Antibody Fv variants against acylphosphatase

The antibody covers a surface of acylphosphatase made mainly of β-strands and a flanking helix, where exposed aromatic side chains lie among charged and polar ones. All structures and binding effects described here come from computation, and none has been measured.

Target sequence: MNKRIEAIIHGRVQGVAFRYYTDKQARLLGLCGWVANRPDGTVRVVAEGPEPNLRKFAEWLHQGPPAARVDFVDLNWLDATGEFRDFTIRG

Starting antibody: VH: QVQLVQSGAEVKKPGASVKVSCKAFGYTFTDFAMHWVRQAPGQGLEWVGWIFPKKGFTKYAQKFQGRVTMTRDTSISTAYMELSRLRSDDTAVYYCARNLEDKSYTAMAVWGQGTMVTVSS VL: DIQMTQSPSSVSASVGDRVTIACRASQDISDYLNWYQQRPGKAPQLLIYAADTLQSGVPSRFSGSGSGTDFTLTINSLQPEDFATYYCQQSYNTPFTFGGGTKLEIK

The two are predicted to dock like this:
């Protein structure tokens, strides 16, 4: 069953290749959606796909790439919308 | 010891505002999200919202959106919850609670002693 | 919002008994389920998070199980200090809603 997560990632998470590695993780797990840097220093992620793969992805988001320090993740689970065809970096 | 100490009981009239404080001891205040939860007399627990103190990020339960404001003063390791346009059904004990040390989970691991807010005419 | 339904609303038991408390979510919440104990006149305390993981300092007579929509808190060999109200709470999606509570009375 496809689900959706929406996450806001806080910490030292910009300028550490976070979006690049998020995109790679999402593609490896067959997920669709997007990742973006935000002006407030956070990273925002929206992802849809099979729940087991989304769970692995969510766990990875709490760690981030090696250069990141993830301090807090505001993560919510929702029903998938089916609106995405790929995973993209938006900002 | 990790501890959260809240401000004292408040008695307010309908239409007023209340600001409850929560001072943190024994840990790095800016490293953990702080939840606010309330409990009306004889009733269960209700999540009001949370704040991540480092940058002041907040999220509120929809029923409180527009009436609640959560802030913090990182220089004194203190979180605040202000609730405006008080009604009698806002009468409750208000708790602050720090999130779990394992940041991959959300759970309220350390609780303040609670602040009774009574709203009566 | 995800509704959390606890049963029973109250239970009476003797010291040494095994007690189970049920919690049901209105939708699949995986293992994002926490249990809290609230003694009379006191703030709640975290017992279990992630459905089955004991919080540090919690006696091993407490255990949690379940996934999806159905969850259970078990207290083995009930002690006098276990007289309290128990709440489940989901951490799957905001608002992080609580069950209605189960009051455990010791006879």
């Amino acid at each position: 069953m496809n689900k959706r997560i929406e996450a806001i990632i806080h910490g030292r998470v910009q300028g550490v290749a976070f979006r690049y590695y998020t995109d790679k993780q999402a593609r490896l797990l067959g997920l669709c959606g997007w990742v973006a840097n935000r002006p407030d220093g956070t990273v925002r992620v929206v992802a849809e796909g099979p729940e087991p793969n989304l769970r692995k992805f969510a766990e990875w988001l709490h760690q981030g790439p090696p250069a990141a320090r993830v301090d807090f993740v505001d993560l919510n689970w929702l029903d998938a919308t089916g609106e995405f065809r790929d995973f993209t970096i938006r900002g | 010891q990790v501890q959260l100490v809240q401000s004292g009981a408040e008695v307010k009239k309908p239409g007023a505002s209340v600001k409850v404080s929560c001072k943190a001891f024994g840990y790095t205040f800016t490293d953990f999200a702080m939840h606010w939860v309330r409990q009306a007399p004889g009733q269960g627990l209700e999540w009001v919202g949370w704040i991540f103190p480092k940058k002041g990020f907040t999220k509120y339960a929809q029923k409180f959106q527009g009436r609640v404001t959560m802030t913090r003063d990182t220089s004194i390791s203190t979180a605040y919850m202000e609730l405006s346009r008080l009604r009698s059904d806002d009468t409750a004990v208000y708790y602050c609670a720090r999130n779990l040390e394992d940041k991959s989970y959300t759970a309220m691991a350390v609780w303040g002693q609670g602040t009774m807010v009574t709203v009566s005419s | 919002d995800i509704q959390m339904t606890q049963s029973p609303s109250s239970v009476s038991a003797s010291v040494g008994d095994r007690v189970t408390i049920a919690c049901r979510a209105s939708q699949d919440i995986s293992d994002y389920l926490n249990w809290y104990q609230q003694r009379p006149g006191k703030a709640p305390q975290l017992l279990i998070y992630a459905a089955d993981t004991l919080q540090s300092g919690v006696p091993s007579r407490f255990s949690g199980s379940g996934s999806g929509t159905d969850f259970t808190l078990t207290i083995n060999s009930l002690q006098p200090e276990d007289f309290a109200t128990y709440y489940c709470q989901q951490s799957y999606n905001t608002p992080f809603t609580f069950g209605g509570g189960t009051k455990l009375e010791i006879k």

Residues are numbered sequentially along each chain, not by an antibody numbering scheme. Each variant makes one change to the template, meaning the best design so far, and is compared with it. The first template is the starting antibody.

1. Heavy-chain A33->F, in CDR-H1, is predicted to weaken binding. The alanine lies against target F72. With phenylalanine the complex cannot be modelled with confidence, so the new contacts are unknown, though the ring may simply be too large for the space.

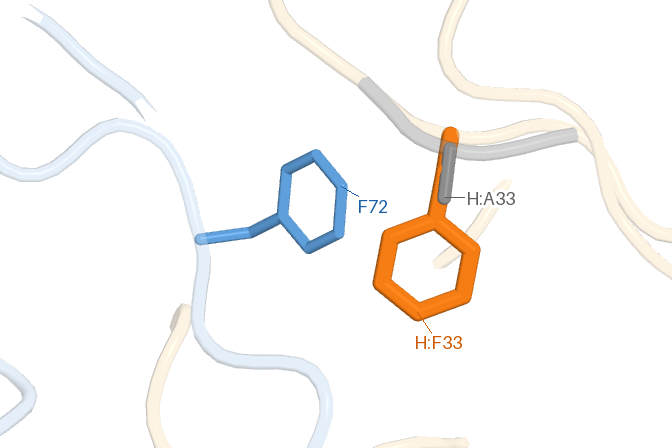
Heavy-chain A33->F beside target F72, with the old side chain in gray, the new one in orange and the target residue in blue. In every panel, a dashed line is a polar contact in that particular model; the description keeps to bonds found in a majority of the models.

2. With light-chain Y32->V, in CDR-L1, computed binding goes down. The tyrosine rests against target W77, whereas valine keeps no consistent contact with the target. A short, branched side chain probably cannot reach the indole ring.

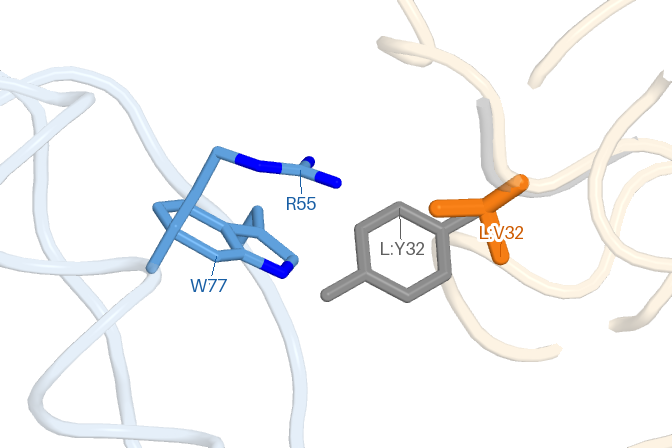
Light-chain Y32->V, shown with target R55 and W77.

3. Light-chain F96->Y, in CDR-L3, is predicted to strengthen binding. Neither residue is in steady contact with the target. Elsewhere, heavy-chain F57 leaves target D74 and settles against target D40 and T42. The added hydroxyl may act indirectly, but the contacts do not show how. This variant becomes the template.

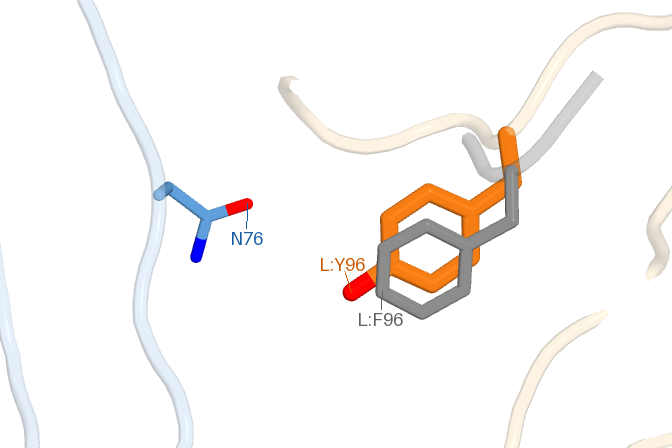
Light-chain F96->Y, shown with target N76.

4. Heavy-chain K54->R, in CDR-H2, leaves computed binding about the same. Both side chains form a salt bridge with target D71 and sit near the like charge of target R69. Either cation seems to serve, and the template keeps its lysine.

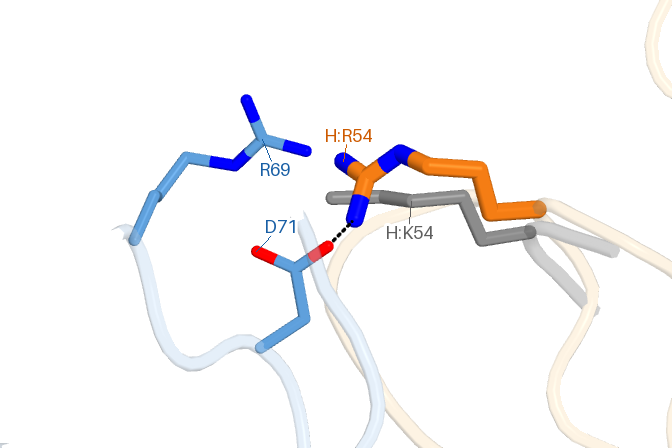
Target R69 and D71 at the site of heavy-chain K54->R.

5. Computed binding goes down sharply with heavy-chain K59->W, in CDR-H2. The lysine forms a salt bridge with target D74, and the tryptophan variant yields no reliable model of the complex. Loss of the charge pair, added bulk or both could be responsible.

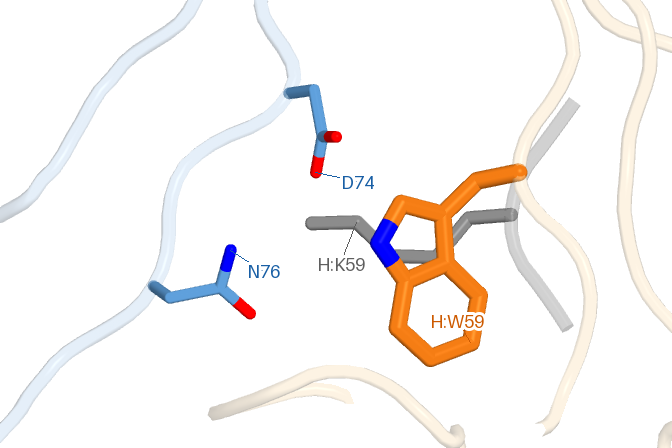
Heavy-chain K59->W, shown with target D74 and N76.

6. Heavy-chain F52->Y, in CDR-H2, is predicted to weaken binding. Tyrosine keeps the packing against target D71 and F72, reaches target H10 and adds a hydrogen bond to D71. Across the interface, however, light-chain S30 loses its hydrogen bond to target E51, and light-chain Y32 loses its contact with target R55 and its hydrogen bond to target W77. Accommodating the hydroxyl may shift the antibody enough to outweigh the local gain.

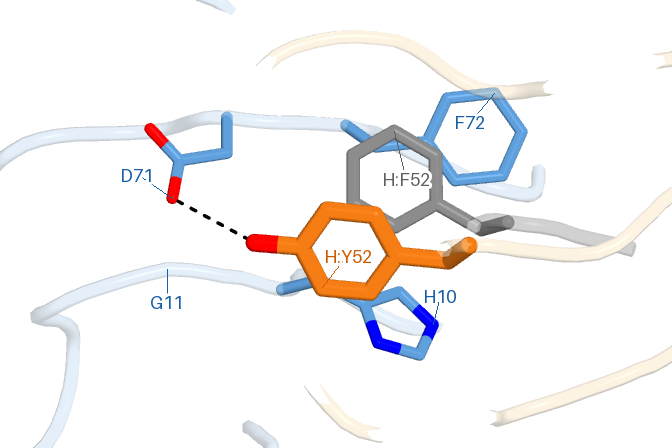
Heavy-chain F52->Y among target H10, G11, D71 and F72.

7. With heavy-chain A33->V, computed binding goes up substantially. Valine lies against target F72 as alanine does, and the only other difference is that light-chain Y32 no longer touches target R55. The size of the gain is not evident from these contacts. A plausible reading is that valine fills a gap that alanine leaves open and phenylalanine would overfill. The change is carried forward.

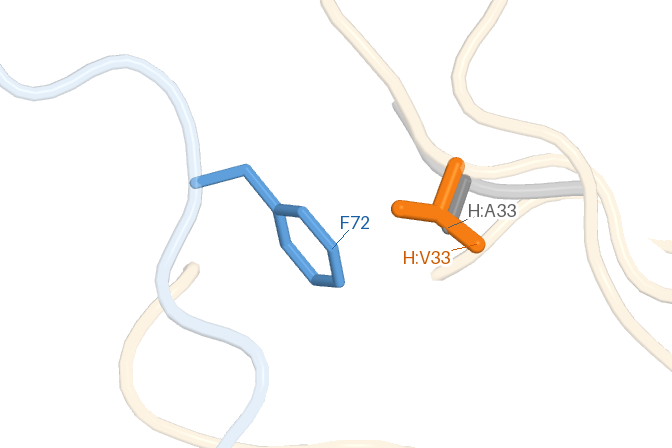
Heavy-chain A33->V beside target F72.

8. Heavy-chain W50->N, in CDR-H2, is predicted to weaken binding greatly. The broad indole covers target F72 and D74, while asparagine makes no lasting contact with the target. The small polar side chain probably leaves part of the F72 ring unburied.

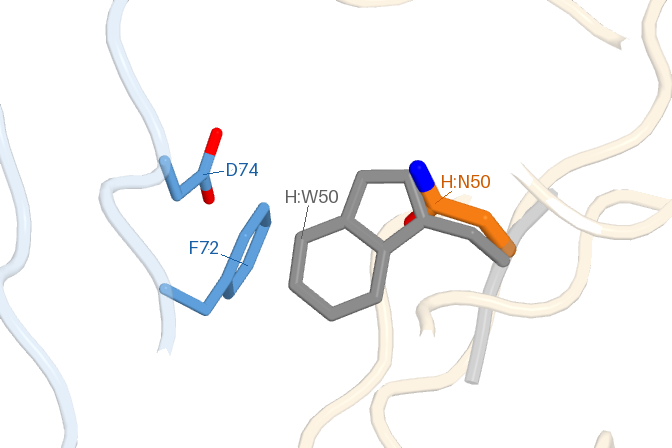
Target F72 and D74 at the site of heavy-chain W50->N.

9. Light-chain Y32->R sends computed binding far down. In this template the tyrosine both packs against target W77 and hydrogen-bonds to it, but arginine finds no steady partner. The neighbouring light-chain S30 and D31 also lose their respective hydrogen bond to target E51 and salt bridge with target R55. Besides removing the ring, the change puts a positive charge near R55, which may unsettle the loop.

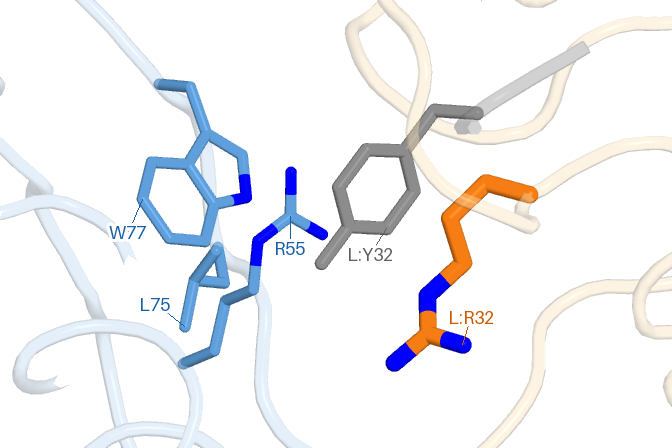
Light-chain Y32->R, shown with target R55, L75 and W77.

10. A large drop in computed binding follows light-chain Y92->F, in CDR-L3. The ring still lies against target W77, but the hydrogen bond between their backbones is gone. Hydrogen bonds from light-chain S30 to target E51 and from light-chain Y32 to W77 go too, although light-chain T94 gains one to target N76. Since only a hydroxyl is removed, that group may help hold the light-chain loops in position.

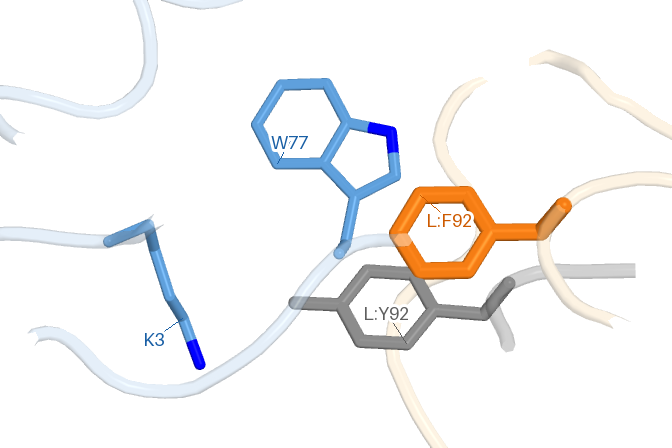
Light-chain Y92->F, shown with target K3 and W77.

11. Computed binding goes down with heavy-chain F57->N, in CDR-H2. Phenylalanine spans target H10, D40 and T42, while asparagine reaches only H10. Heavy-chain F52 picks up a contact with H10 as well, but this apparently does not replace the surface that the ring covered.

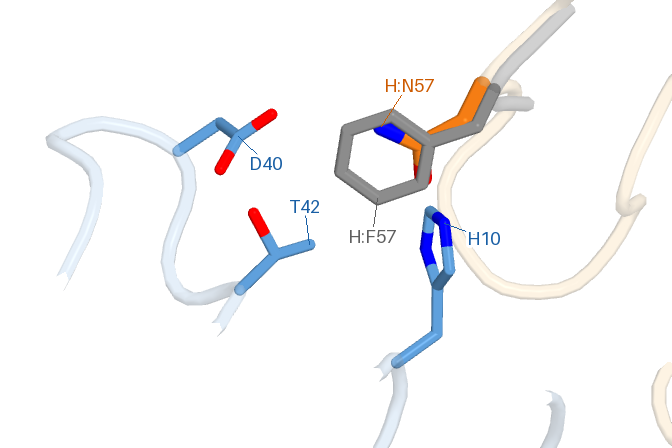
Heavy-chain F57->N among target H10, D40 and T42.

12. Light-chain N93->S, in CDR-L3, makes little difference to computed binding. Asparagine lies against target N76 and hydrogen-bonds to the backbone of target W77, whereas serine only grazes them. A new hydrogen bond from light-chain T94 to N76 may offset the loss. The template stays as it is.

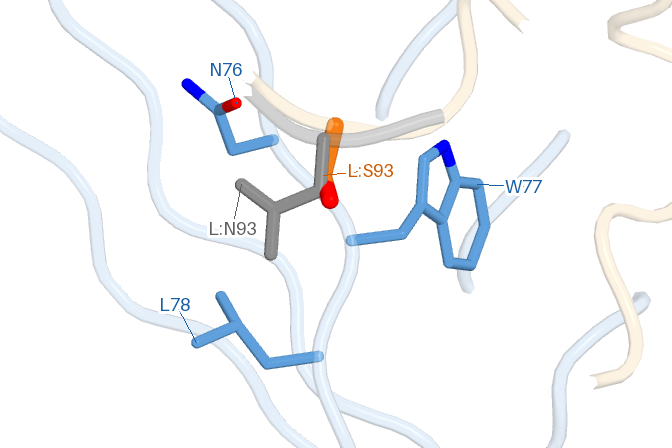
Target N76, W77 and L78 at the site of light-chain N93->S.

13. Light-chain Y32->N is predicted to weaken binding markedly. The tyrosine's packing and hydrogen bond with target W77 give way to a glancing contact. Heavy-chain K103 gains a hydrogen bond to the backbone of target V70, seemingly too little to compensate. An amide can form hydrogen bonds, but it appears to lack the reach and flat surface needed here.

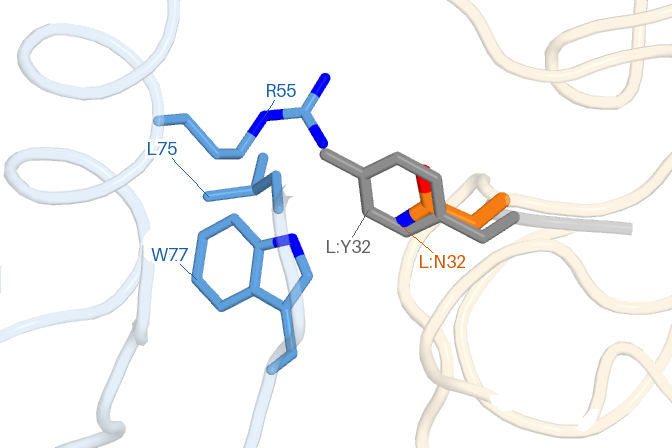
Light-chain Y32->N, shown with target R55, L75 and W77.

14. With light-chain S30->R, in CDR-L1, computed binding goes down steeply. Serine hydrogen-bonds to target E51 and R55. Arginine lies against both and forms a salt bridge with E51, but it also brings its charge close to R55. Light-chain D31 loses its salt bridge with R55, and light-chain Y32 and Y92 lose their hydrogen bonds to target W77. The added bulk and repulsion likely cost more than the new ion pair provides.

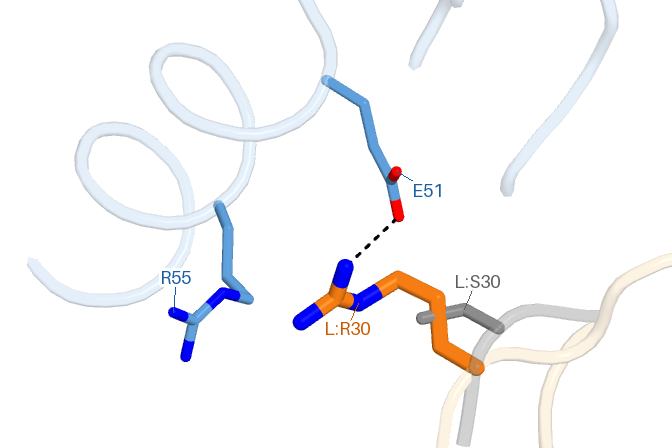
Light-chain S30->R beside target E51 and R55.

15. Heavy-chain F52->R is predicted to weaken binding severely. Phenylalanine packs against target D71 and F72. Arginine instead touches target H10 and forms a salt bridge with D71, giving up F72. Heavy-chain K54 stops packing against D71, and light-chain S30 and D31 lose their respective bonds to target E51 and R55. As with tyrosine, a polar bond to D71 seems a poor trade for the fit of the plain ring.

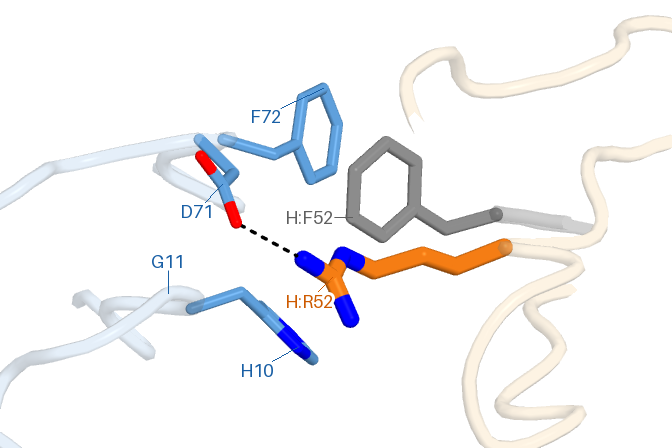
Heavy-chain F52->R among target H10, G11, D71 and F72.

16. Computed binding goes far down with light-chain Y92->I. Isoleucine still touches target W77, but the backbone hydrogen bond disappears, as do the hydrogen bonds from light-chain S30 to target E51 and from light-chain Y32 to W77. The pattern matches that of phenylalanine, suggesting that hydrophobic contact alone is not enough at this position.

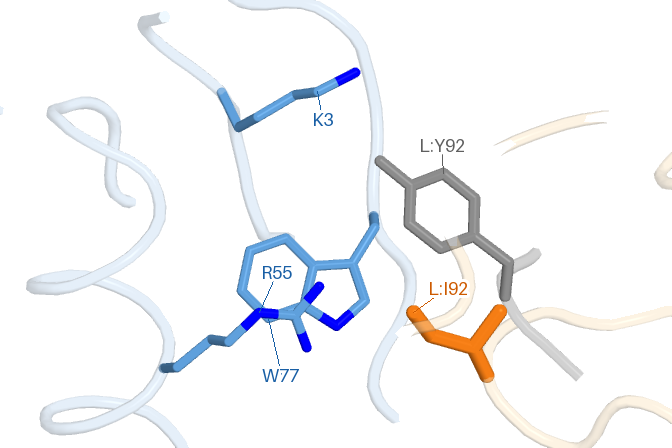
Light-chain Y92->I, shown with target K3, R55 and W77.

17. Light-chain Y32->E is predicted to weaken binding by a wide margin. Glutamate gives up the tyrosine's hold on target W77 and forms no steady contact, even with the oppositely charged target R55. Light-chain S30 and D31 again lose their respective bonds to target E51 and R55. Since both charges fare badly here, the missing phenol ring is the likeliest common cause.

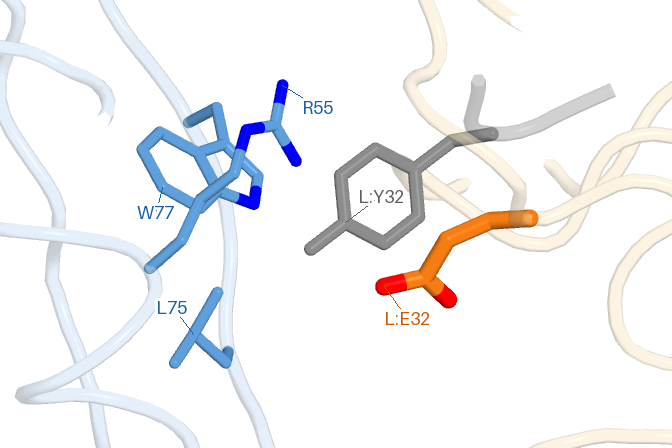
Target R55, L75 and W77 at the site of light-chain Y32->E.

18. With heavy-chain S104->H, in CDR-H3, computed binding goes up. Serine touches only target H62, while histidine also reaches target E59, about a turn away along the helix. Light-chain Y32 regains its contact with target R55. The larger polar ring probably covers this helical face more fully, and the change is kept.

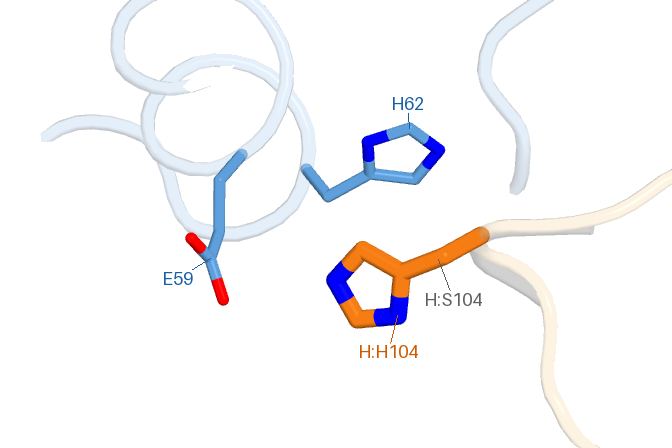
Heavy-chain S104->H beside target E59 and H62.

The best design is variant 18, which combines light-chain F96->Y with heavy-chain A33->V and S104->H. It is predicted to bind far more strongly than the starting antibody, and its interface is modelled with confidence.

Final antibody: VH: QVQLVQSGAEVKKPGASVKVSCKAFGYTFTDFVMHWVRQAPGQGLEWVGWIFPKKGFTKYAQKFQGRVTMTRDTSISTAYMELSRLRSDDTAVYYCARNLEDKHYTAMAVWGQGTMVTVSS VL: DIQMTQSPSSVSASVGDRVTIACRASQDISDYLNWYQQRPGKAPQLLIYAADTLQSGVPSRFSGSGSGTDFTLTINSLQPEDFATYYCQQSYNTPYTFGGGTKLEIK

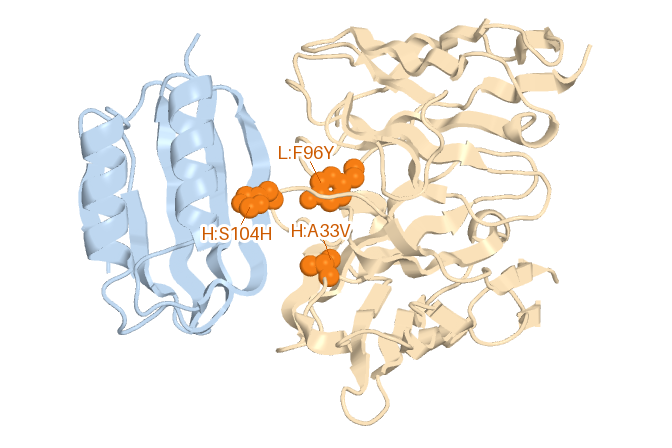
The whole final complex, with the target in pale blue, the antibody in pale orange and the side chains that differ from the start as orange spheres.

The predictions favor a binder that fits closely around two aromatic residues of the target, F72 and W77. Target F72 is covered by heavy-chain V33, W50 and F52. Position 33 does best with a compact hydrophobic side chain, valine ranking above alanine and alanine above phenylalanine. Position 50 favors its large ring over a small amide, and position 52 favors phenylalanine over tyrosine or arginine. Beside this cluster, the ring of heavy-chain F57 covers target H10, D40 and T42, while heavy-chain K54 and K59 pair with target D71 and D74. Arginine serves about equally at position 54.

Around target W77, the predictions favor tyrosine at both light-chain 32 and 92, where packing comes with hydrogen bonding and every replacement tried lowers computed binding. A small polar side chain at light-chain 30 suits the space by target E51 and R55, and the acidic light-chain D31 pairs with R55. Light-chain 93 tolerates serine. Histidine at heavy-chain 104 extends contact along the target helix, and tyrosine at light-chain 96 helps without steadily touching the target.

The changes to avoid are replacing the contacting aromatic rings with small or charged side chains, and putting bulky residues at heavy-chain 33 and 59 or light-chain 30. A new hydrogen bond or salt bridge should be judged across the whole interface: at heavy-chain 52 and light-chain 30, such bonds come with lost contacts elsewhere and weaker predicted binding.